The target is CowN, the N(2)-fixation sustaining protein of Cereibacter sphaeroides: MNDQTPDRYVTFLGLDCDAKADRLMDMLAVRIQEDDSRWVGYFRQKLAEKERMATDNLHFVGSQINSLYSYFEELEDADALDLLWHLEHNCC

The starting design is an 83-residue minibinder: SMEEQIERIYGFMKDPETLGDAAFLLRRLAKRYAGVGREALEKIIKIYLEILEKAKEVEIKYVYDNVIRQLGKVKPIIEKALQ

The site on CowN is mostly helical. It includes aromatic W39, Y42 and H59, charged R38, K46, E49 and E88, nonpolar M53, the stretch from G62 to S67, and loop residues T55 and C92. Every structure and outcome here is computed by a model, not measured. Each candidate is made from and compared with the template, meaning the best design so far.

How do D21S in binder helix 2 and N66T in helix 4 affect the starting design?

Prediction: The candidate scores below it. One mutation removes a charge and the other trades an amide for a branched alcohol, but neither design is placed reliably on CowN, so contacts offer no explanation.

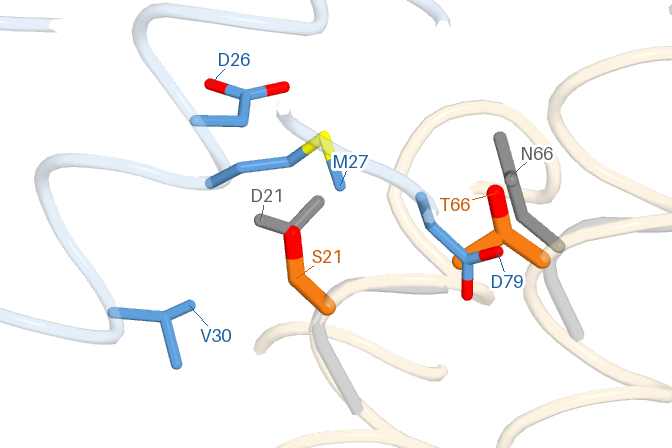
D21S and N66T, with the old binder overlaid on the new pose, old side chains in gray, new ones in orange and target D26, M27, V30 and D79 in blue. These views use one predicted model apiece and draw its polar contacts as dashes; only those that persist from model to model count as bonds in the text.

What does F24Q do in helix 2?

Prediction: Predicted binding is weaker. Replacing an aromatic ring with a polar amide may remove useful nonpolar surface, though both poses are uncertain.

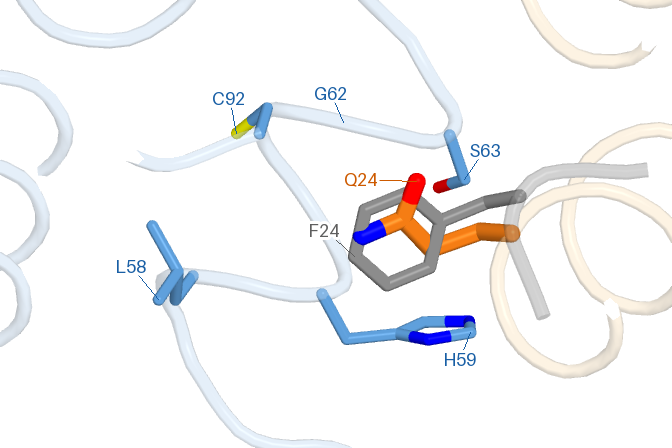
F24Q with target L58, H59, G62, S63 and C92.

How do N66W and R69H fare together in helix 4?

Prediction: The pair scores below the template. Both mutations put rings in place of polar side chains, and without a dependable pose neither can be singled out.

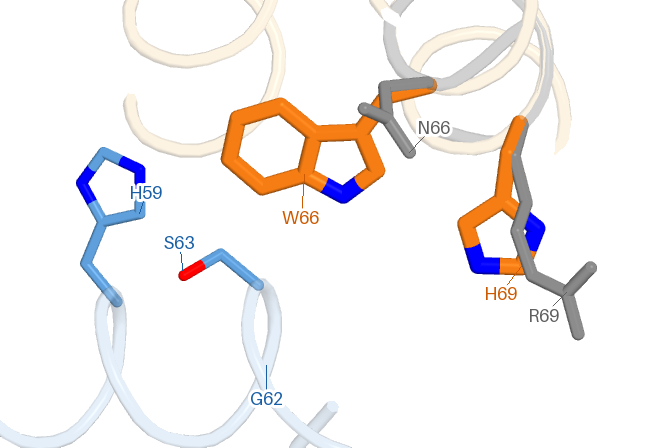
N66W and R69H in an overlay, with target H59, G62 and S63.

What follows from R69S alone?

Prediction: Modelled binding is weaker, and the starting design remains the template. Serine lacks arginine's reach and charge, which might matter, but the binder's placement is still unresolved.

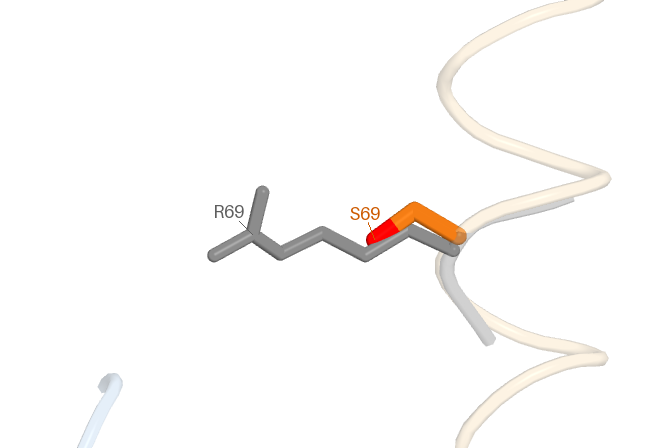
R69S in an overlay of the old binder on the new pose.

Where does K73F, also in helix 4, rank?

Prediction: It scores above the template and replaces it. The binder now has a credible pose, with F73 resting against target E88. The ring plausibly covers the nonpolar stem of that glutamate better than a flexible lysine does.

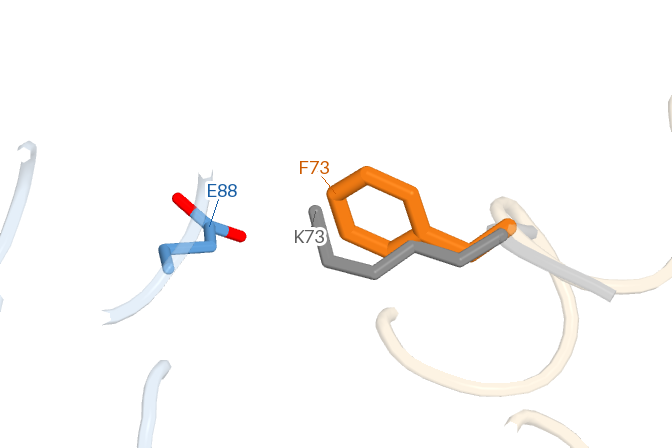
K73F with target E88.

What is the effect of D65L in the same helix?

Prediction: Predicted binding is essentially unchanged, so the template stays. Leucine lies against target N66 just as aspartate does. An added contact between binder F12 and target T55 brings no evident benefit.

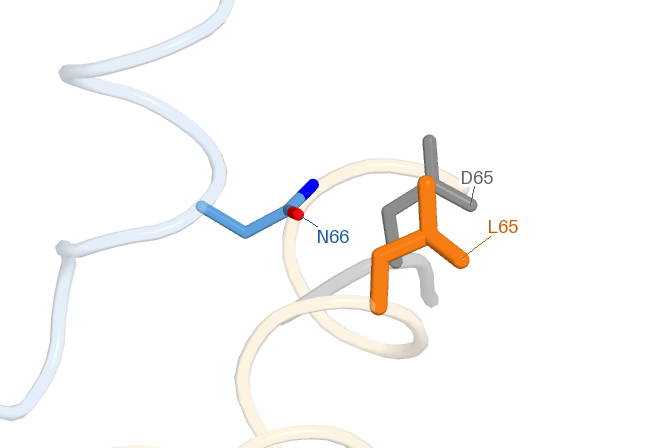
D65L with target N66.

What if D65L is combined with R27H in helix 2?

Prediction: Predicted binding is far stronger, and both mutations are carried forward. L65 keeps the contact with target N66, while H27 only grazes target C92, against which R27 packs. Since D65L alone is neutral, R27H appears responsible, by itself or in concert with leucine. The reduced contact does not explain why.

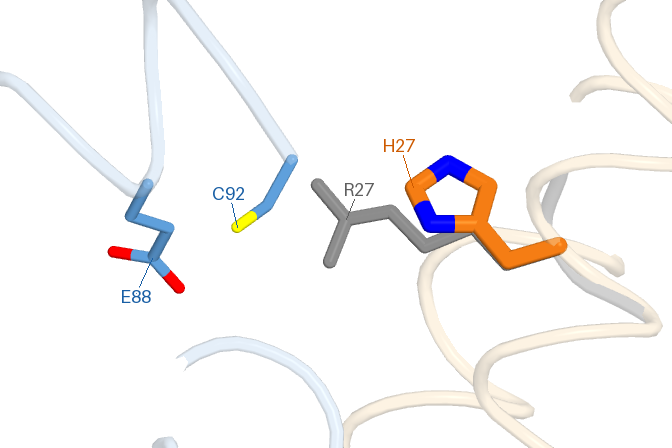
R27H with target E88 and C92.

How does the design respond to H27W and K31I in helix 2?

Prediction: It scores far below the template, and its pose becomes uncertain. Isoleucine's side chain cannot make the hydrogen bond from K31 to the backbone of target C92, and tryptophan may crowd the spot that H27 brushes. Either mutation could be at fault.

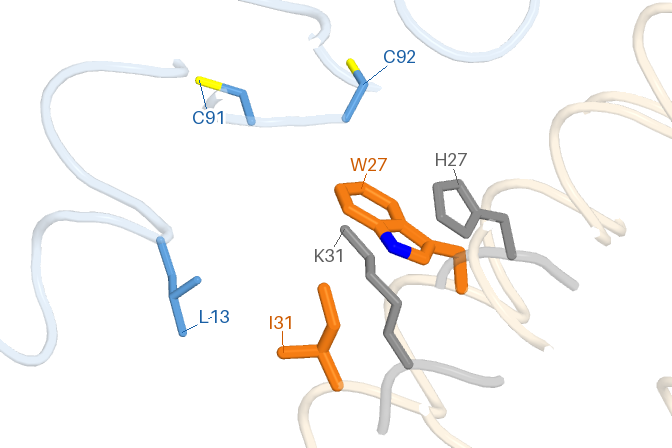
H27W and K31I with target L13, C91 and C92.

What comes of P76K in helix 4?

Prediction: Computed binding is weaker. Neither residue touches CowN consistently, yet binder L65 loses its packing with target N66, and binder N66 with target S63. Removing proline may alter how the helix sits.

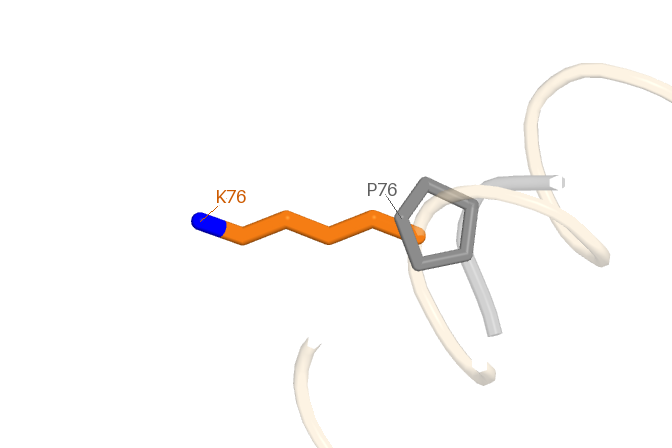
A close view of P76K on the binder.

How does F12I in helix 1 compare?

Prediction: It scores far below the template. Isoleucine still meets target M53, but the interface shifts. Binder R8 and D21 gain contacts with M53, and binder Y62 packs against target R38. Meanwhile binder F24 parts from target C92, binder L65 from target N66, and binder N66 loses its hydrogen bond to target Y42. The flat ring may seat the binder in a way that a branched side chain cannot.

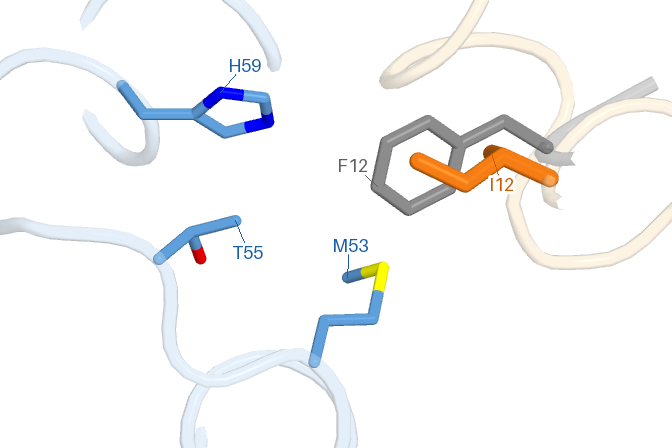
F12I with target M53, T55 and H59.

What happens when the loop mutation T18M accompanies F12I?

Prediction: Predicted binding is much weaker than the template's. F12 and T18 both lie against target M53, whereas the candidate has no trustworthy pose. F12I is already costly alone, so this shows only that methionine does not rescue it.

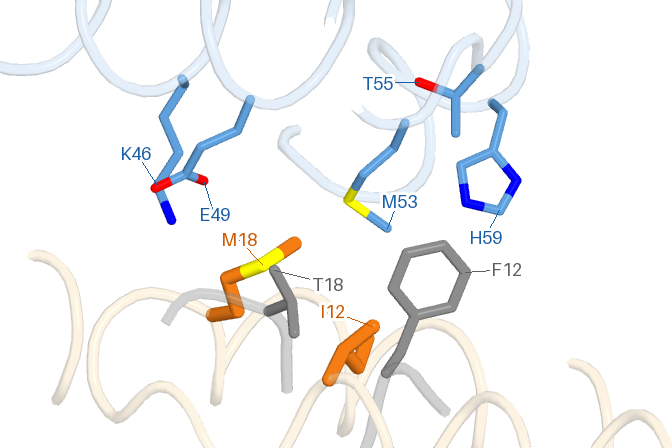
F12I and T18M with target K46, E49, M53, T55 and H59.

What results from I60D in a loop and Y62E in helix 4?

Prediction: The candidate scores above the template and takes its place. E62 retains tyrosine's packing against target W39 and Y42 and turns a hydrogen bond with target R38 into a salt bridge. D60 skims Y42, where I60 has no lasting contact. The charge pairing may outweigh the lost packing of binder L65 on target N66 and binder N66 on target S63, although neither mutation is tested alone.

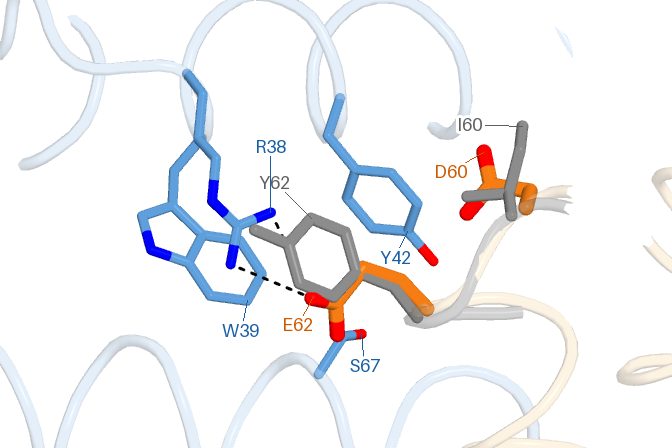
I60D and Y62E with target R38, W39, Y42 and S67.

Where do R28L in helix 2 and N66S in helix 4 leave the design?

Prediction: Modelled binding is far weaker, with no settled pose. R28 makes no regular contact, but binder N66 hydrogen-bonds to target Y42, Q64 and S67 and to the target backbone from I65 to S67. Serine is probably too short to sustain that network, though R28L may contribute to the loss.

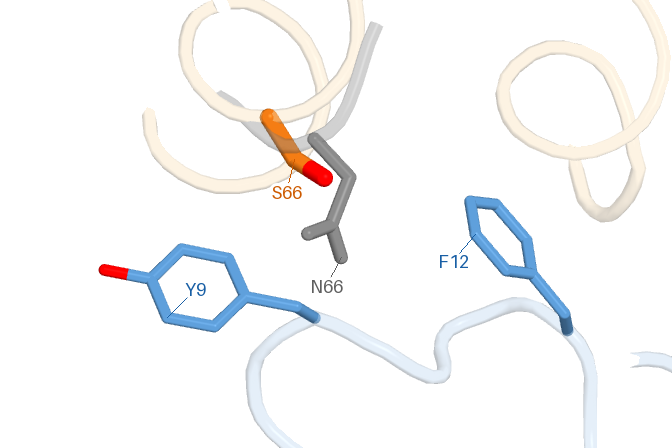
N66S in an overlay, with target Y9 and F12.

What does Q70N do in helix 4?

Prediction: Predicted binding is stronger, and N70 joins the template. Both amides hydrogen-bond to the backbone of target G62. The shorter one may draw the helix closer, since binder L65 again meets target N66 and binder N66 again meets target S63.

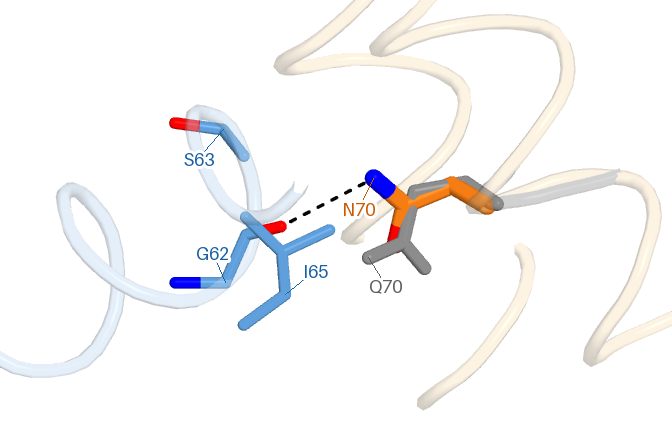
Q70N with target G62, S63 and I65.

How do E17D in a loop and G20A in helix 2 fare?

Prediction: The pair scores above the template, and both are kept. D17 preserves a backbone hydrogen bond to target K46 and stays near the like-charged target E49, but lacks glutamate's salt bridge to K46 and hydrogen bond to target Q45. Binder R69 also loses its salt bridge to target E88, and A20, like glycine, hardly reaches target S63. These contacts do not account for the gain; alanine may stabilize the helix.

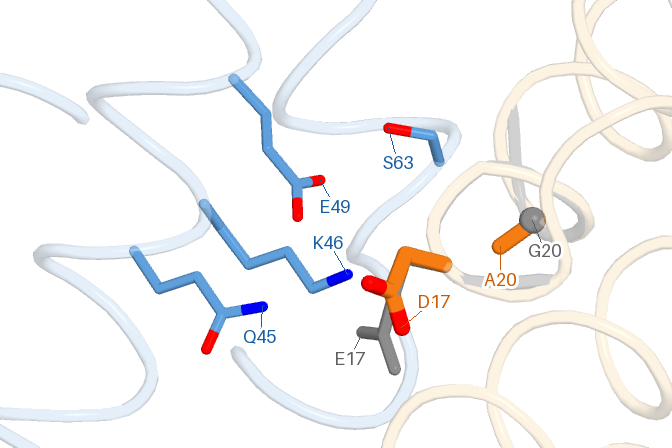
E17D and G20A with target Q45, K46, E49 and S63.

What is the effect of D21N in helix 2?

Prediction: Computed binding is much weaker, and the pose is no longer reliable. D21 sits against target H59 and hydrogen-bonds to it and to target S63, despite the nearby negative charge of target E49. Asparagine is similar in size but neutral, suggesting that the carboxylate's bonds are worth more than relief from that repulsion.

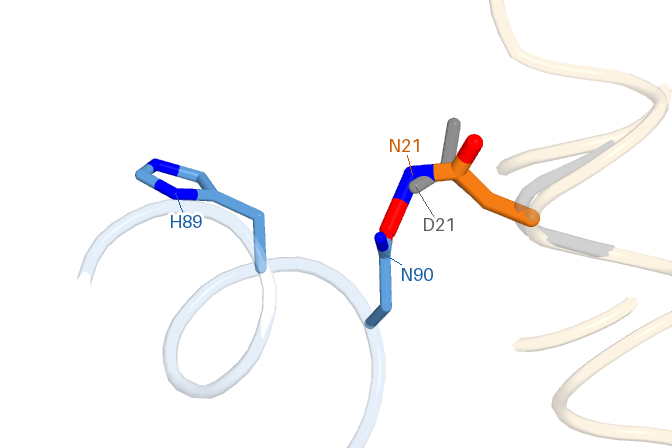
D21N in an overlay, with target H89 and N90.

The best design carries E17D, G20A, R27H, I60D, Y62E, D65L, Q70N and K73F. It scores far above the start and has a confidently predicted interface.

Its sequence is: SMEEQIERIYGFMKDPDTLADAAFLLHRLAKRYAGVGREALEKIIKIYLEILEKAKEVEDKEVYLNVIRNLGFVKPIIEKALQ

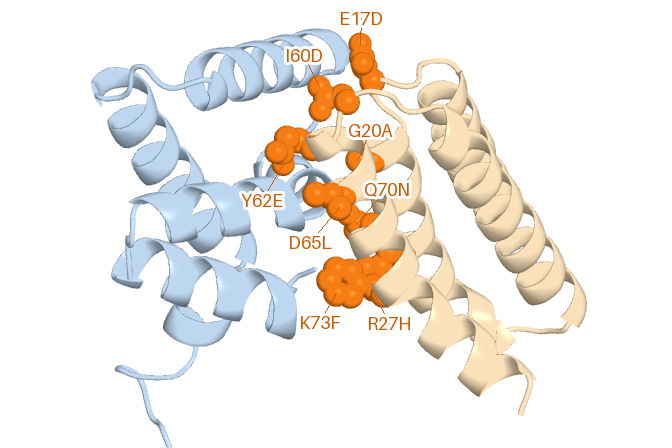
The whole complex, with the target in pale blue, the binder in pale orange and side chains that differ from the start as orange spheres.

Against CowN, the predictions favor short polar side chains at the heart of the interface: binder D21 for target H59 and S63, binder N66 for target Y42 and Q64 through S67, and binder N70 for the backbone of target G62. Around them they favor aromatic packing, with binder F12 on target M53 and H59, F24 across target H59, G62, S63 and C92, and F73 on target E88.

The preferred design also sets an acid at binder position 62 opposite target R38, a lysine at 31 by the backbone of target C92, and a long arginine at 69 along target I65, N66 and Y69. It pairs histidine at 27 with leucine at 65. Much of the support for these choices comes from combined mutations, so it is less direct.

The predictions argue against neutralizing binder D21, removing the rings of F12 or F24, shortening R69 to serine, or exchanging P76 for lysine. Every candidate that replaces binder N66 or K31 also scores below its template, though always with a second mutation present.